# An antibody Fv against a DUF1059 protein from Paraburkholderia

The starting design is an antibody Fv that sits on its target, a DUF1059 domain-containing protein from Paraburkholderia, with both VH and VL.

Starting design: VH: QVQLQQSGPRLVRPSQTLSLTCAISGDSVSSSGVAWSWIRQSPSRGLEWLGRTFYYSKWYNDYAVSVKSRITVNPDTSRNQFTLQLNSVTPEDTALYYCARETSGEETPFLGIFDYWGQGTLVTVSS VL: QSALTQPASVSGSPGQSITISCTGTSSKVRRLNDVNWYQQHPDKAPKVLLYEDSKRPSGVSSRFSGSKSGNTASLTISGLQAEDQADYHCSSLMLFLGLVFGGGTKLTVL

Target: MTRKYIDCREFPSETNCTVALSADSDGELLEAAVQHAVSVHKHADSPELREQLKTLFHEGTPPVEARHA

Predicted starting complex, target first:
Amino acid sequence: MTRKYIDCREFPSETNCTVALSADSDGELLEAAVQHAVSVHKHADSPELREQLKTLFHEGTPPVEARHA
Amino acid sequence: QVQLQQSGPRLVRPSQTLSLTCAISGDSVSSSGVAWSWIRQSPSRGLEWLGRTFYYSKWYNDYAVSVKSRITVNPDTSRNQFTLQLNSVTPEDTALYYCARETSGEETPFLGIFDYWGQGTLVTVSS
Amino acid sequence: QSALTQPASVSGSPGQSITISCTGTSSKVRRLNDVNWYQQHPDKAPKVLLYEDSKRPSGVSSRFSGSKSGNTASLTISGLQAEDQADYHCSSLMLFLGLVFGGGTKLTVL
Repeated sequence: MTRKYIDCREFPSETNCTVALSADSDGELLEAAVQHAVSVHKHADSPELREQLKTLFHEGTPPVEARHA
Repeated sequence: QVQLQQSGPRLVRPSQTLSLTCAISGDSVSSSGVAWSWIRQSPSRGLEWLGRTFYYSKWYNDYAVSVKSRITVNPDTSRNQFTLQLNSVTPEDTALYYCARETSGEETPFLGIFDYWGQGTLVTVSS
Repeated sequence: QSALTQPASVSGSPGQSITISCTGTSSKVRRLNDVNWYQQHPDKAPKVLLYEDSKRPSGVSSRFSGSKSGNTASLTISGLQAEDQADYHCSSLMLFLGLVFGGGTKLTVL
């Protein structure tokens, strides 16, 4: 298992979201990211959303400071 | 050959609902692997994707943030069409409205390619 | 303002090559997703010209080519012809914004 993360700070959003999510498995990370996108960013849970999110995982842990803040 | 034929009123009063219909021939509104989108065009904002509907085990919608609070896109499988409803319109909603079929690419299977377009409907919002 | 920036206009003479850029405007450094290009003649609906950055649909001339590096995509038209005079639009999918079009570029053939 390789720890991965997804970081909202990398994407323009209406709320300028600063949440980052990490997990040791792709499945756990995907489900967390889907729940976040649905509840906070008002996406529908769809096969399209899930495929997009999978492509945005990075290995390791999110940096403390935003890459482009 | 896929064809998209638009219909609907060309003049809408402020605060009312803009409603347009796109009839599909040569494909089904419930076909897998495609989505059905509305896009508008104005001199000040250019092309602007508004939202879509698609079927994958159930019906889904995605809407642009700028209109999400006011927009609905509905399929009608019995008539093989889909509709746009945009509530509470203002003169800033004056635009040329297109419907389009949205398909995916070959190597990255994400939707986002508009391969067939309707003829366009110029909708004016004014008193 | 759109999250994709295109020059408002470009011009060229018949036979020349021209390039139209499409650049992400976000202050965040990142690569664009797949970029699609549309050609639109006056009073006509747009027509897909390129997809997945550089692929041509059947019937589109090899004079049209595309590339992408980082957050910038480019459409190149070689051997410019009078009928190439049109508006050109790029689009890309953005996670929280949805499908985004550039502001469009008017190509004039002089």

VH lies mainly along the target helix running from P47 through T55. VL reaches that helix too, while covering target C8 to S13 and the region around H41 and H43. Binder residues carry a VH or VL label throughout, and unlabelled residues are the target's. Numbering is sequential along each chain and follows no antibody scheme.

All structures and binding effects here are computed predictions, and none was measured. Each mutant is made from the best design so far and compared with it, and its changes are dropped unless stated otherwise.

## The CDR3 loops and their neighbours

VL F96, in CDR-L3, nestles among target C8, F11, S13, H41 and H43. Is F to T at VL position 96 deleterious to binding?

Prediction: Yes, deleterious. The mutant cannot be placed reliably on the target. Threonine is probably too small and polar to fill the space the ring occupies.

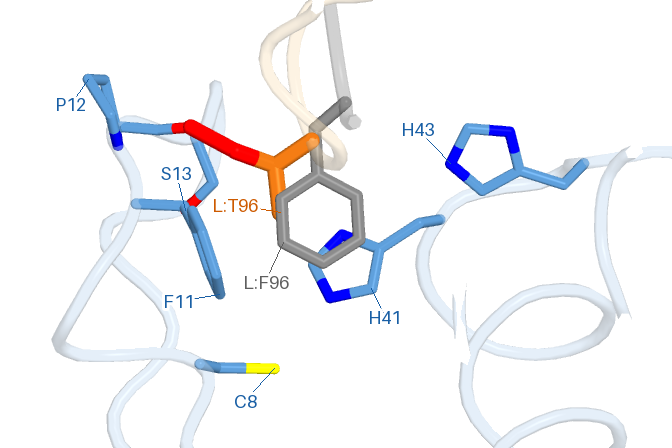
F to T at VL position 96, with the old side chain gray, the new one orange, and target residues including C8, F11, H41 and H43 blue. Here and below, any dashes link polar atoms that lie close in one sampled model; the discussion ignores those that don't recur across predictions.

VH Y60 rests on target S46 and P47, while VH L111 touches E48 and hydrogen-bonds to it through the binder's backbone. Consider Y to H at VH position 60 with L to G at VH position 111. Does the pair raise, lower, or preserve binding?

Prediction: It lowers binding, and no dependable pose emerges. Histidine offers a smaller ring and glycine may loosen CDR-H3, but their effects cannot be separated.

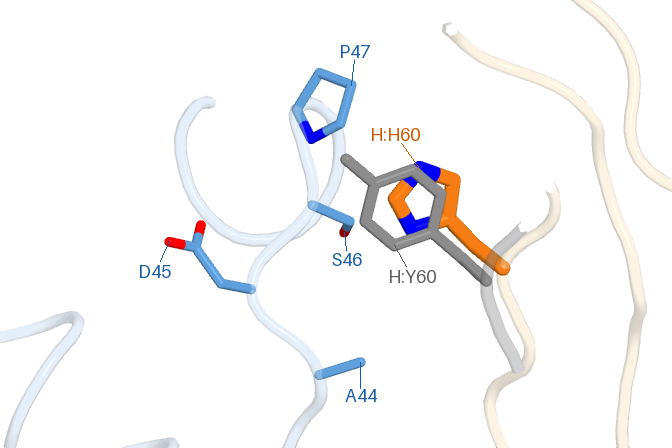
Y to H at VH position 60, beside target D45, S46 and P47.

VL S27 grazes target H68, and VL F96 sits against C8, F11, S13, H41 and H43. How would binding shift with S to K at VL position 27 and F to R at VL position 96?

Prediction: It would likely weaken. The new contacts are uncertain. Putting a charge in the ring's place could be costly, though the lysine may also contribute.

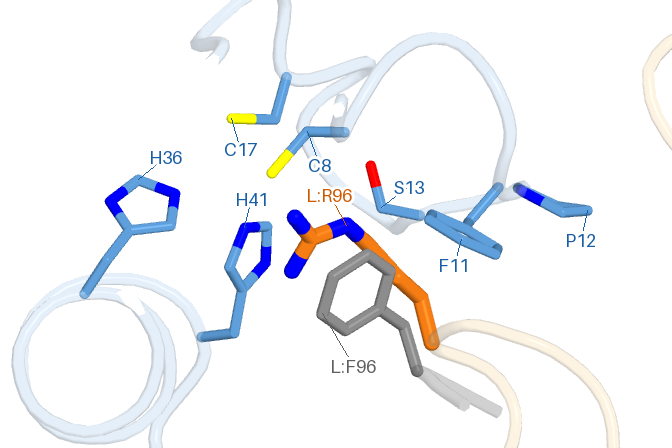
F to R at VL position 96, laid onto the earlier design's pose near target C8, F11, H36 and H41.

VH F110, in CDR-H3, lies against target E51, Q52 and T55. What happens to binding with F to V at VH position 110?

Prediction: Binding probably improves, and the change is carried forward. Valine still touches E51 and Q52, while VH T108 now meets T55 and VH F54 meets E48. The smaller side chain may let its neighbours settle closer to the helix.

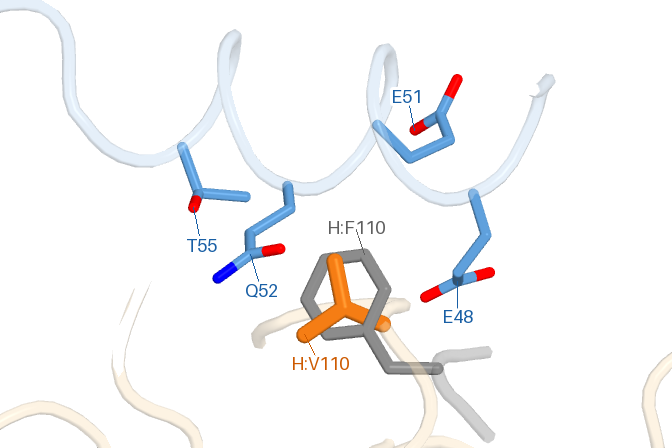
F to V at VH position 110, beside target E48, E51, Q52 and T55.

## CDR-L1 and the contacts along the target helix

In the best design so far, VL K28 touches target N16 and hydrogen-bonds to it. Assuming a mutant with K to R at VL position 28 were built, would it bind better?

Prediction: Most likely yes, by a wide margin, and the change is kept. Arginine hydrogen-bonds to the backbone of target C8, F11, N16 and C17 and lies against R9 through P12 and N16. VL S27 also gains a backbone-to-backbone hydrogen bond with A69. Arginine's flat guanidinium group can probably bridge carbonyls too widely spread for lysine's amine.

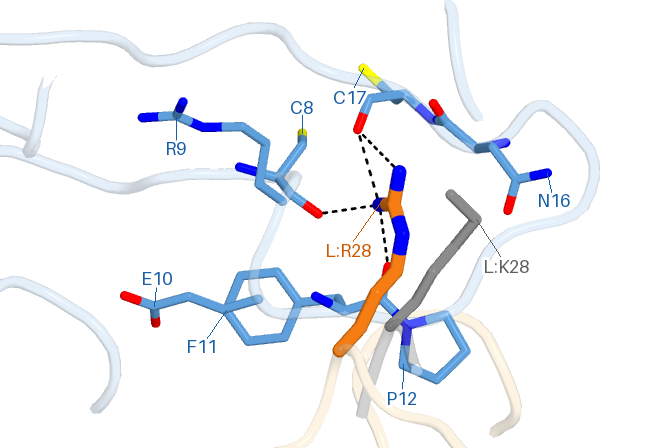
K to R at VL position 28, among target C8 to P12, N16 and C17.

VH L111 holds target E48, and VL R28 bonds to the backbone of C8, F11, N16 and C17. Is L to K at VH position 111, with R to T at VL position 28, deleterious?

Prediction: Yes, severely, and the bound arrangement is uncertain. Threonine seems too short to reproduce the arginine's bonds, but the lysine may share the blame.

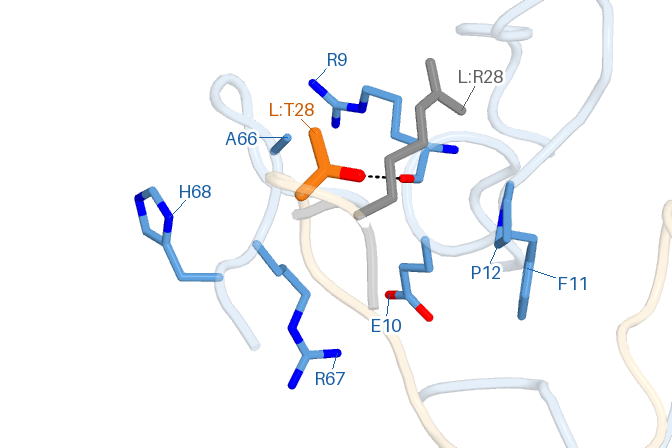
R to T at VL position 28, near target R9 to P12 and A66 to H68.

VH Y56, in CDR-H2, leans on target P47. Consider Y to R at VH position 56. Does it raise, lower, or preserve binding?

Prediction: It lowers binding. Arginine keeps the P47 contact and forms a salt bridge with E48, but the backbone hydrogen bond from VH L111 to E48 disappears. The new charge pair may not repay the loss of that bond and of a ring against proline.

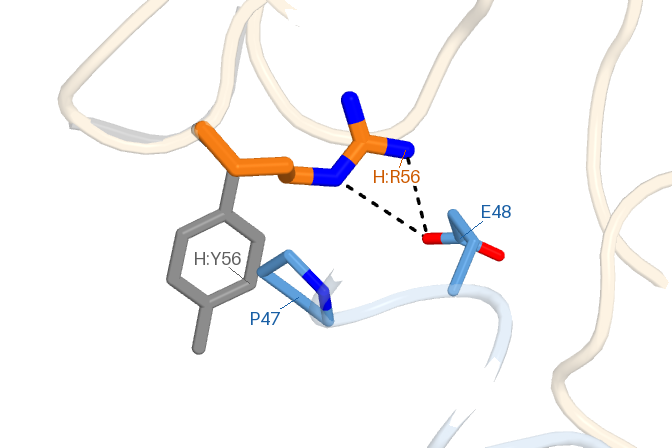
Y to R at VH position 56, beside target P47 and E48.

VL R28 donates hydrogen bonds to the target backbone between C8 and C17. How would binding shift with R to D at VL position 28?

Prediction: It would likely weaken sharply. Aspartate touches only A66, while VL V29 loses P12 and VL R30 loses H68. A short, negative side chain cannot donate those bonds and is probably repelled by the carbonyl oxygens.

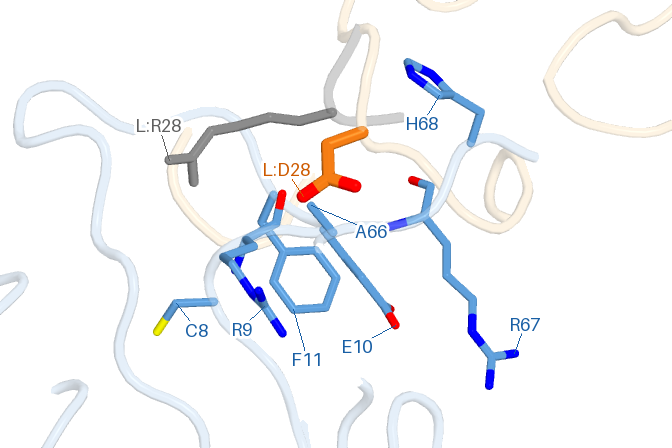
R to D at VL position 28, near target C8 to F11 and A66 to H68.

VL R30 lies along the target's tail, R67 to A69, close to the like charge of R67. What happens to binding with R to M at VL position 30?

Prediction: Binding probably deteriorates greatly. Methionine finds no lasting contact. VL R28 gains a salt bridge with E10 and a contact with H58, but loses R9 and its bond to C8. VL L32 gains L56, and VL S26 loses P12. Releasing the tail appears to rearrange the whole loop.

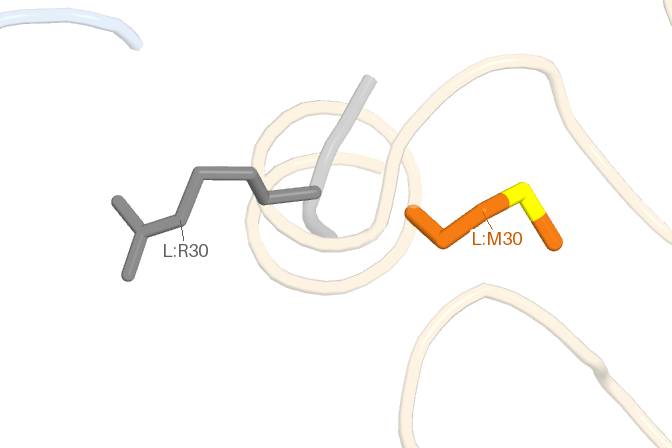
R to M at VL position 30, with the old binder laid onto the new pose and no target residue near enough to draw.

VL N33 only brushes target L56, as VL M94 does Q52. If a mutant with N to P at VL position 33 and M to Q at VL position 94 were built, would it beat the best design so far?

Prediction: Probably not; it would fall far short. Proline makes no stable contact, and glutamine skims P12 and Q52. VL R28 loses its bond to N16, and VL R30 loses R67 and H68. Proline may distort CDR-L1, although neither change is tested alone.

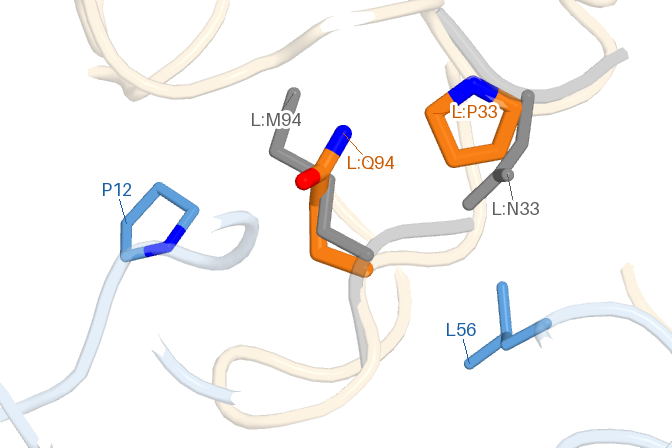
N to P at VL position 33 and M to Q at VL position 94, with target P12 and L56.

VH F54 touches target E48, and VH Y60 covers S46 and P47. Is F to K at VH position 54, with Y to M at VH position 60, deleterious?

Prediction: Yes, strongly, and no trustworthy pose results. Trading both rings for flexible chains may remove a firm surface for the start of the helix.

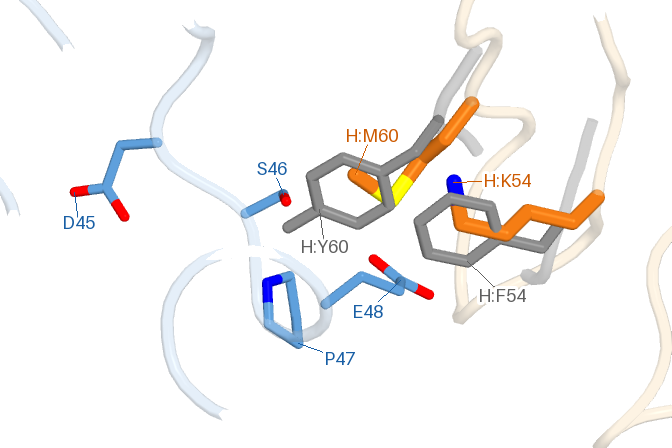
F to K at VH position 54 and Y to M at VH position 60, beside target D45 to E48.

## The VL loops and CDR-H2

VL V29 sits against target P12. Consider V to M at VL position 29. Does it raise, lower, or preserve binding?

Prediction: It lowers binding a great deal. Methionine still meets P12, and VL R28 loses its contact with E10. So small a difference in contacts does not explain the size of the drop.

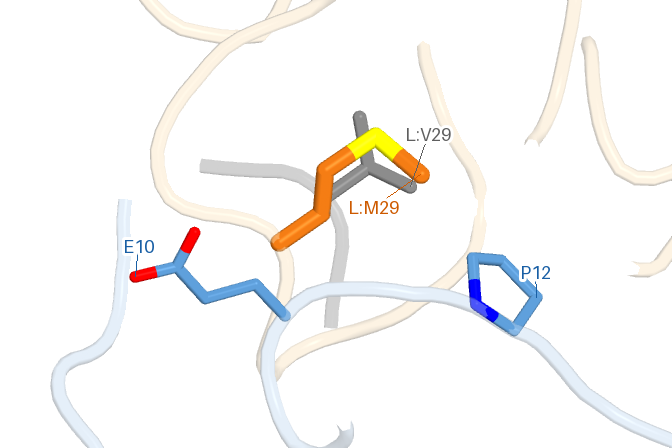
V to M at VL position 29, beside target E10 and P12.

VL L93, in CDR-L3, touches target Q52. How would binding shift with L to Y at VL position 93?

Prediction: It would likely weaken greatly. Tyrosine keeps the Q52 contact, but VL L95 loses its own. The larger ring may crowd its neighbour away from that part of the helix.

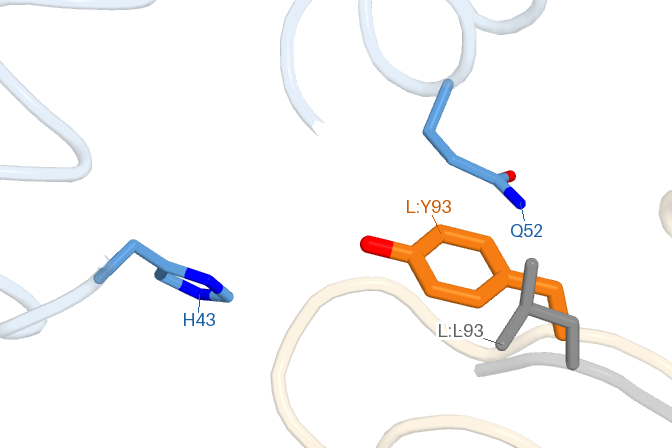
L to Y at VL position 93, near target H43 and Q52.

VL R30 runs beside target R67, H68 and A69. What happens to binding with R to N at VL position 30?

Prediction: Binding probably deteriorates sharply. Asparagine only grazes the tail, VL S27 loses its bond with A69, and VL R28 loses both its E10 contact and its bond to N16. The side chain seems too short to hold the tail in place.

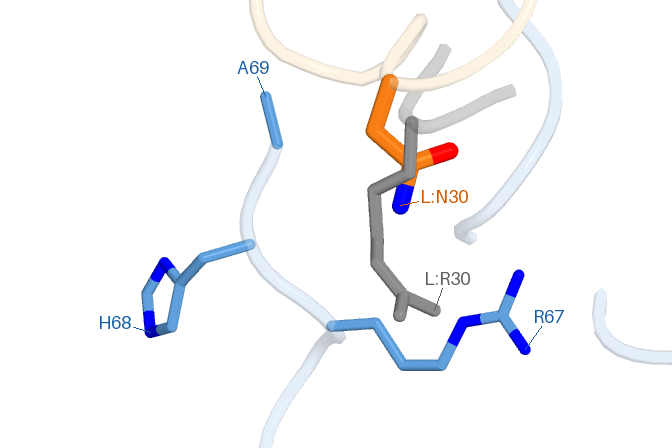
R to N at VL position 30, beside target R67, H68 and A69.

R to E at VL position 30 reverses the charge of the residue lying against target R67, H68 and A69. Would this mutant, if built, beat the best design so far?

Prediction: Probably not; it would fall well behind. Instead of pairing with R67, glutamate ends up against the likewise negative E10. VL R28 loses E10, and VL V29 loses P12. Arginine's fit along the tail apparently matters more than the repulsion it incurs.

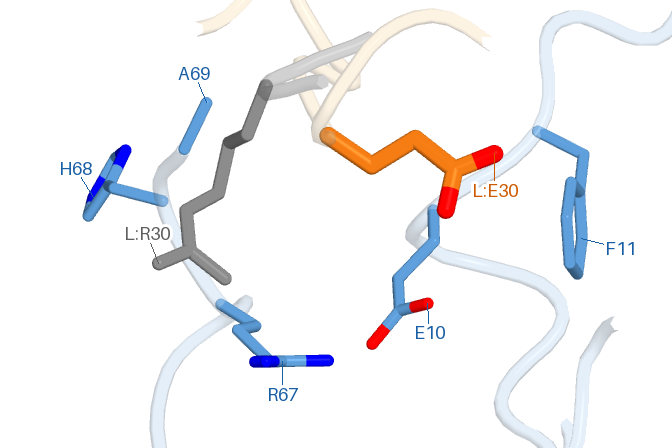
R to E at VL position 30, with target E10, F11 and R67 to A69.

VH S32 has no consistent target contact, while VL F96 touches C8, F11, S13, H41 and H43. Is S to T at VH position 32, with F to W at VL position 96, deleterious?

Prediction: No, it is advantageous, and both changes are kept. Tryptophan reaches A37, gives up F11 and retains the other contacts, while VL S26 loses P12. VH T32 still has no regular partner on the target. The larger ring may fill the site better, but no mutant isolates its contribution.

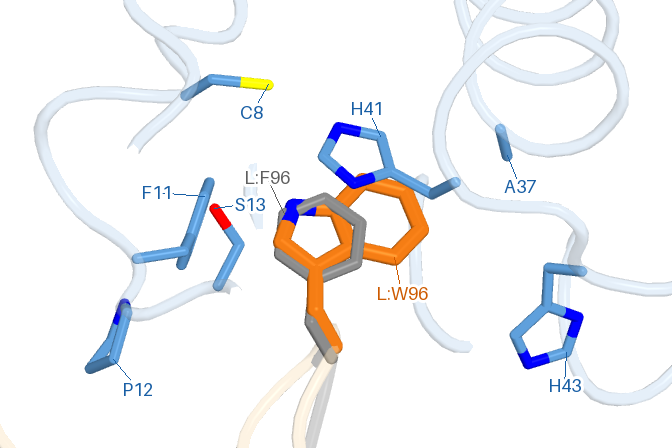
F to W at VL position 96, among target C8, F11, S13, A37, H41 and H43.

VL R28 still bonds to the backbone of target C8, F11, N16 and C17. Consider R to W at VL position 28. Does it raise, lower, or preserve binding?

Prediction: It lowers binding severely. Tryptophan lies against R9, P63, E65 and A66 and makes none of those bonds. VL W96 picks up F11, but VL S27 lets go of H68 and A69, and VL V29 loses P12. Bulk appears to be no substitute for arginine's hydrogen-bond donors.

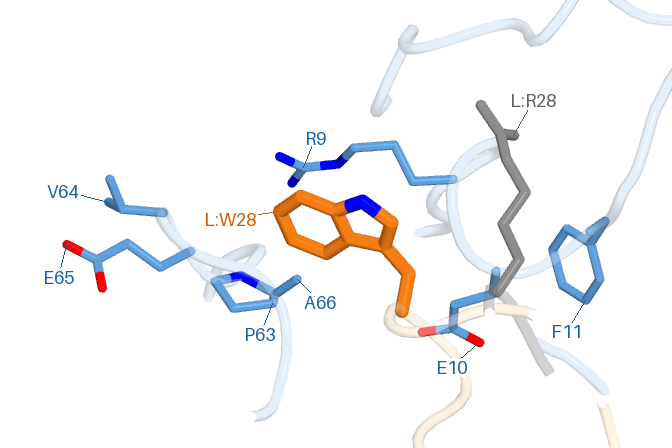
R to W at VL position 28, near target R9 to F11 and P63 to A66.

VH Y60 spans target S46 and P47. How would binding shift with Y to L at VH position 60?

Prediction: It would likely weaken. Leucine keeps P47 but loses S46, although VL S26 regains P12. Tyrosine's longer, flatter side chain probably covers the start of the helix better.

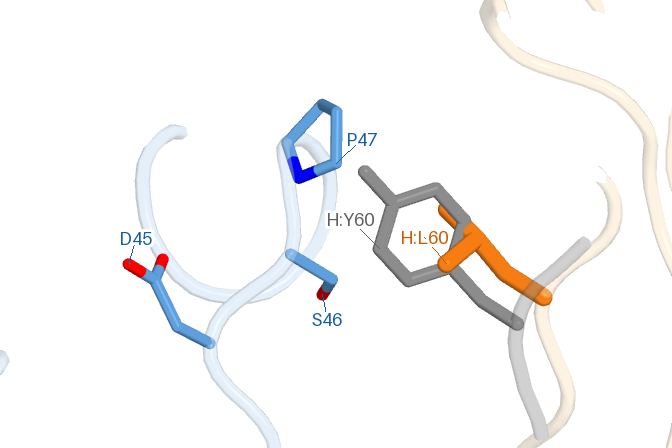
Y to L at VH position 60, beside target D45, S46 and P47.

## The whole interface

The best design overall carries S to T at VH position 32, F to V at VH position 110, K to R at VL position 28 and F to W at VL position 96. It is predicted to bind far better than the starting design, and its interface is modelled with confidence.

Final design: VH: QVQLQQSGPRLVRPSQTLSLTCAISGDSVSSTGVAWSWIRQSPSRGLEWLGRTFYYSKWYNDYAVSVKSRITVNPDTSRNQFTLQLNSVTPEDTALYYCARETSGEETPVLGIFDYWGQGTLVTVSS VL: QSALTQPASVSGSPGQSITISCTGTSSRVRRLNDVNWYQQHPDKAPKVLLYEDSKRPSGVSSRFSGSKSGNTASLTISGLQAEDQADYHCSSLMLWLGLVFGGGTKLTVL

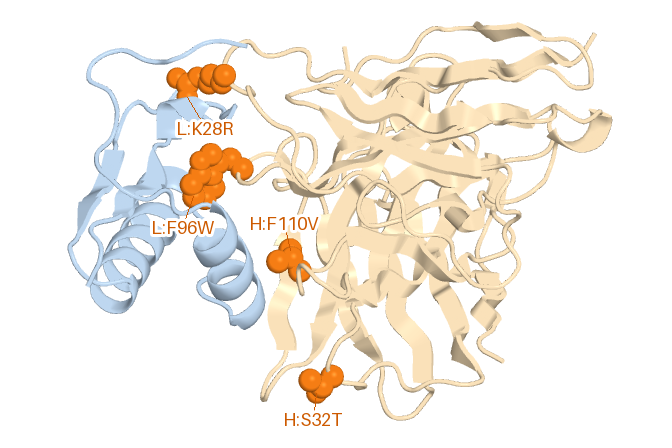
The final complex, with the target pale blue, the binder pale orange and the side chains that differ from the start as orange spheres.

What does this target want from a binder? In CDR-L1, the predictions strongly favor arginine at VL position 28, where it bonds to the target backbone between C8 and C17. Lysine, aspartate and tryptophan all fare far worse there. They also favor a compact valine at VL position 29 against P12, and arginine at VL position 30 along the tail, despite the nearby R67.

In CDR-L3, they favor a large aromatic at VL position 96, near H41 and H43, and leucine over tyrosine at VL position 93. VL L95 covers F11, Q52, L53 and L56, though no mutant tests it. Along the helix, they favor valine over phenylalanine at VH position 110, and tyrosines at VH positions 56 and 60 around P47.

The predictions argue against extra bulk at VL positions 29 and 93, against a small polar residue at VL position 96, and against trading a close fit for a promising charge pair. Above all, they favor leaving the hold of CDR-L1 on the target's backbone and tail undisturbed.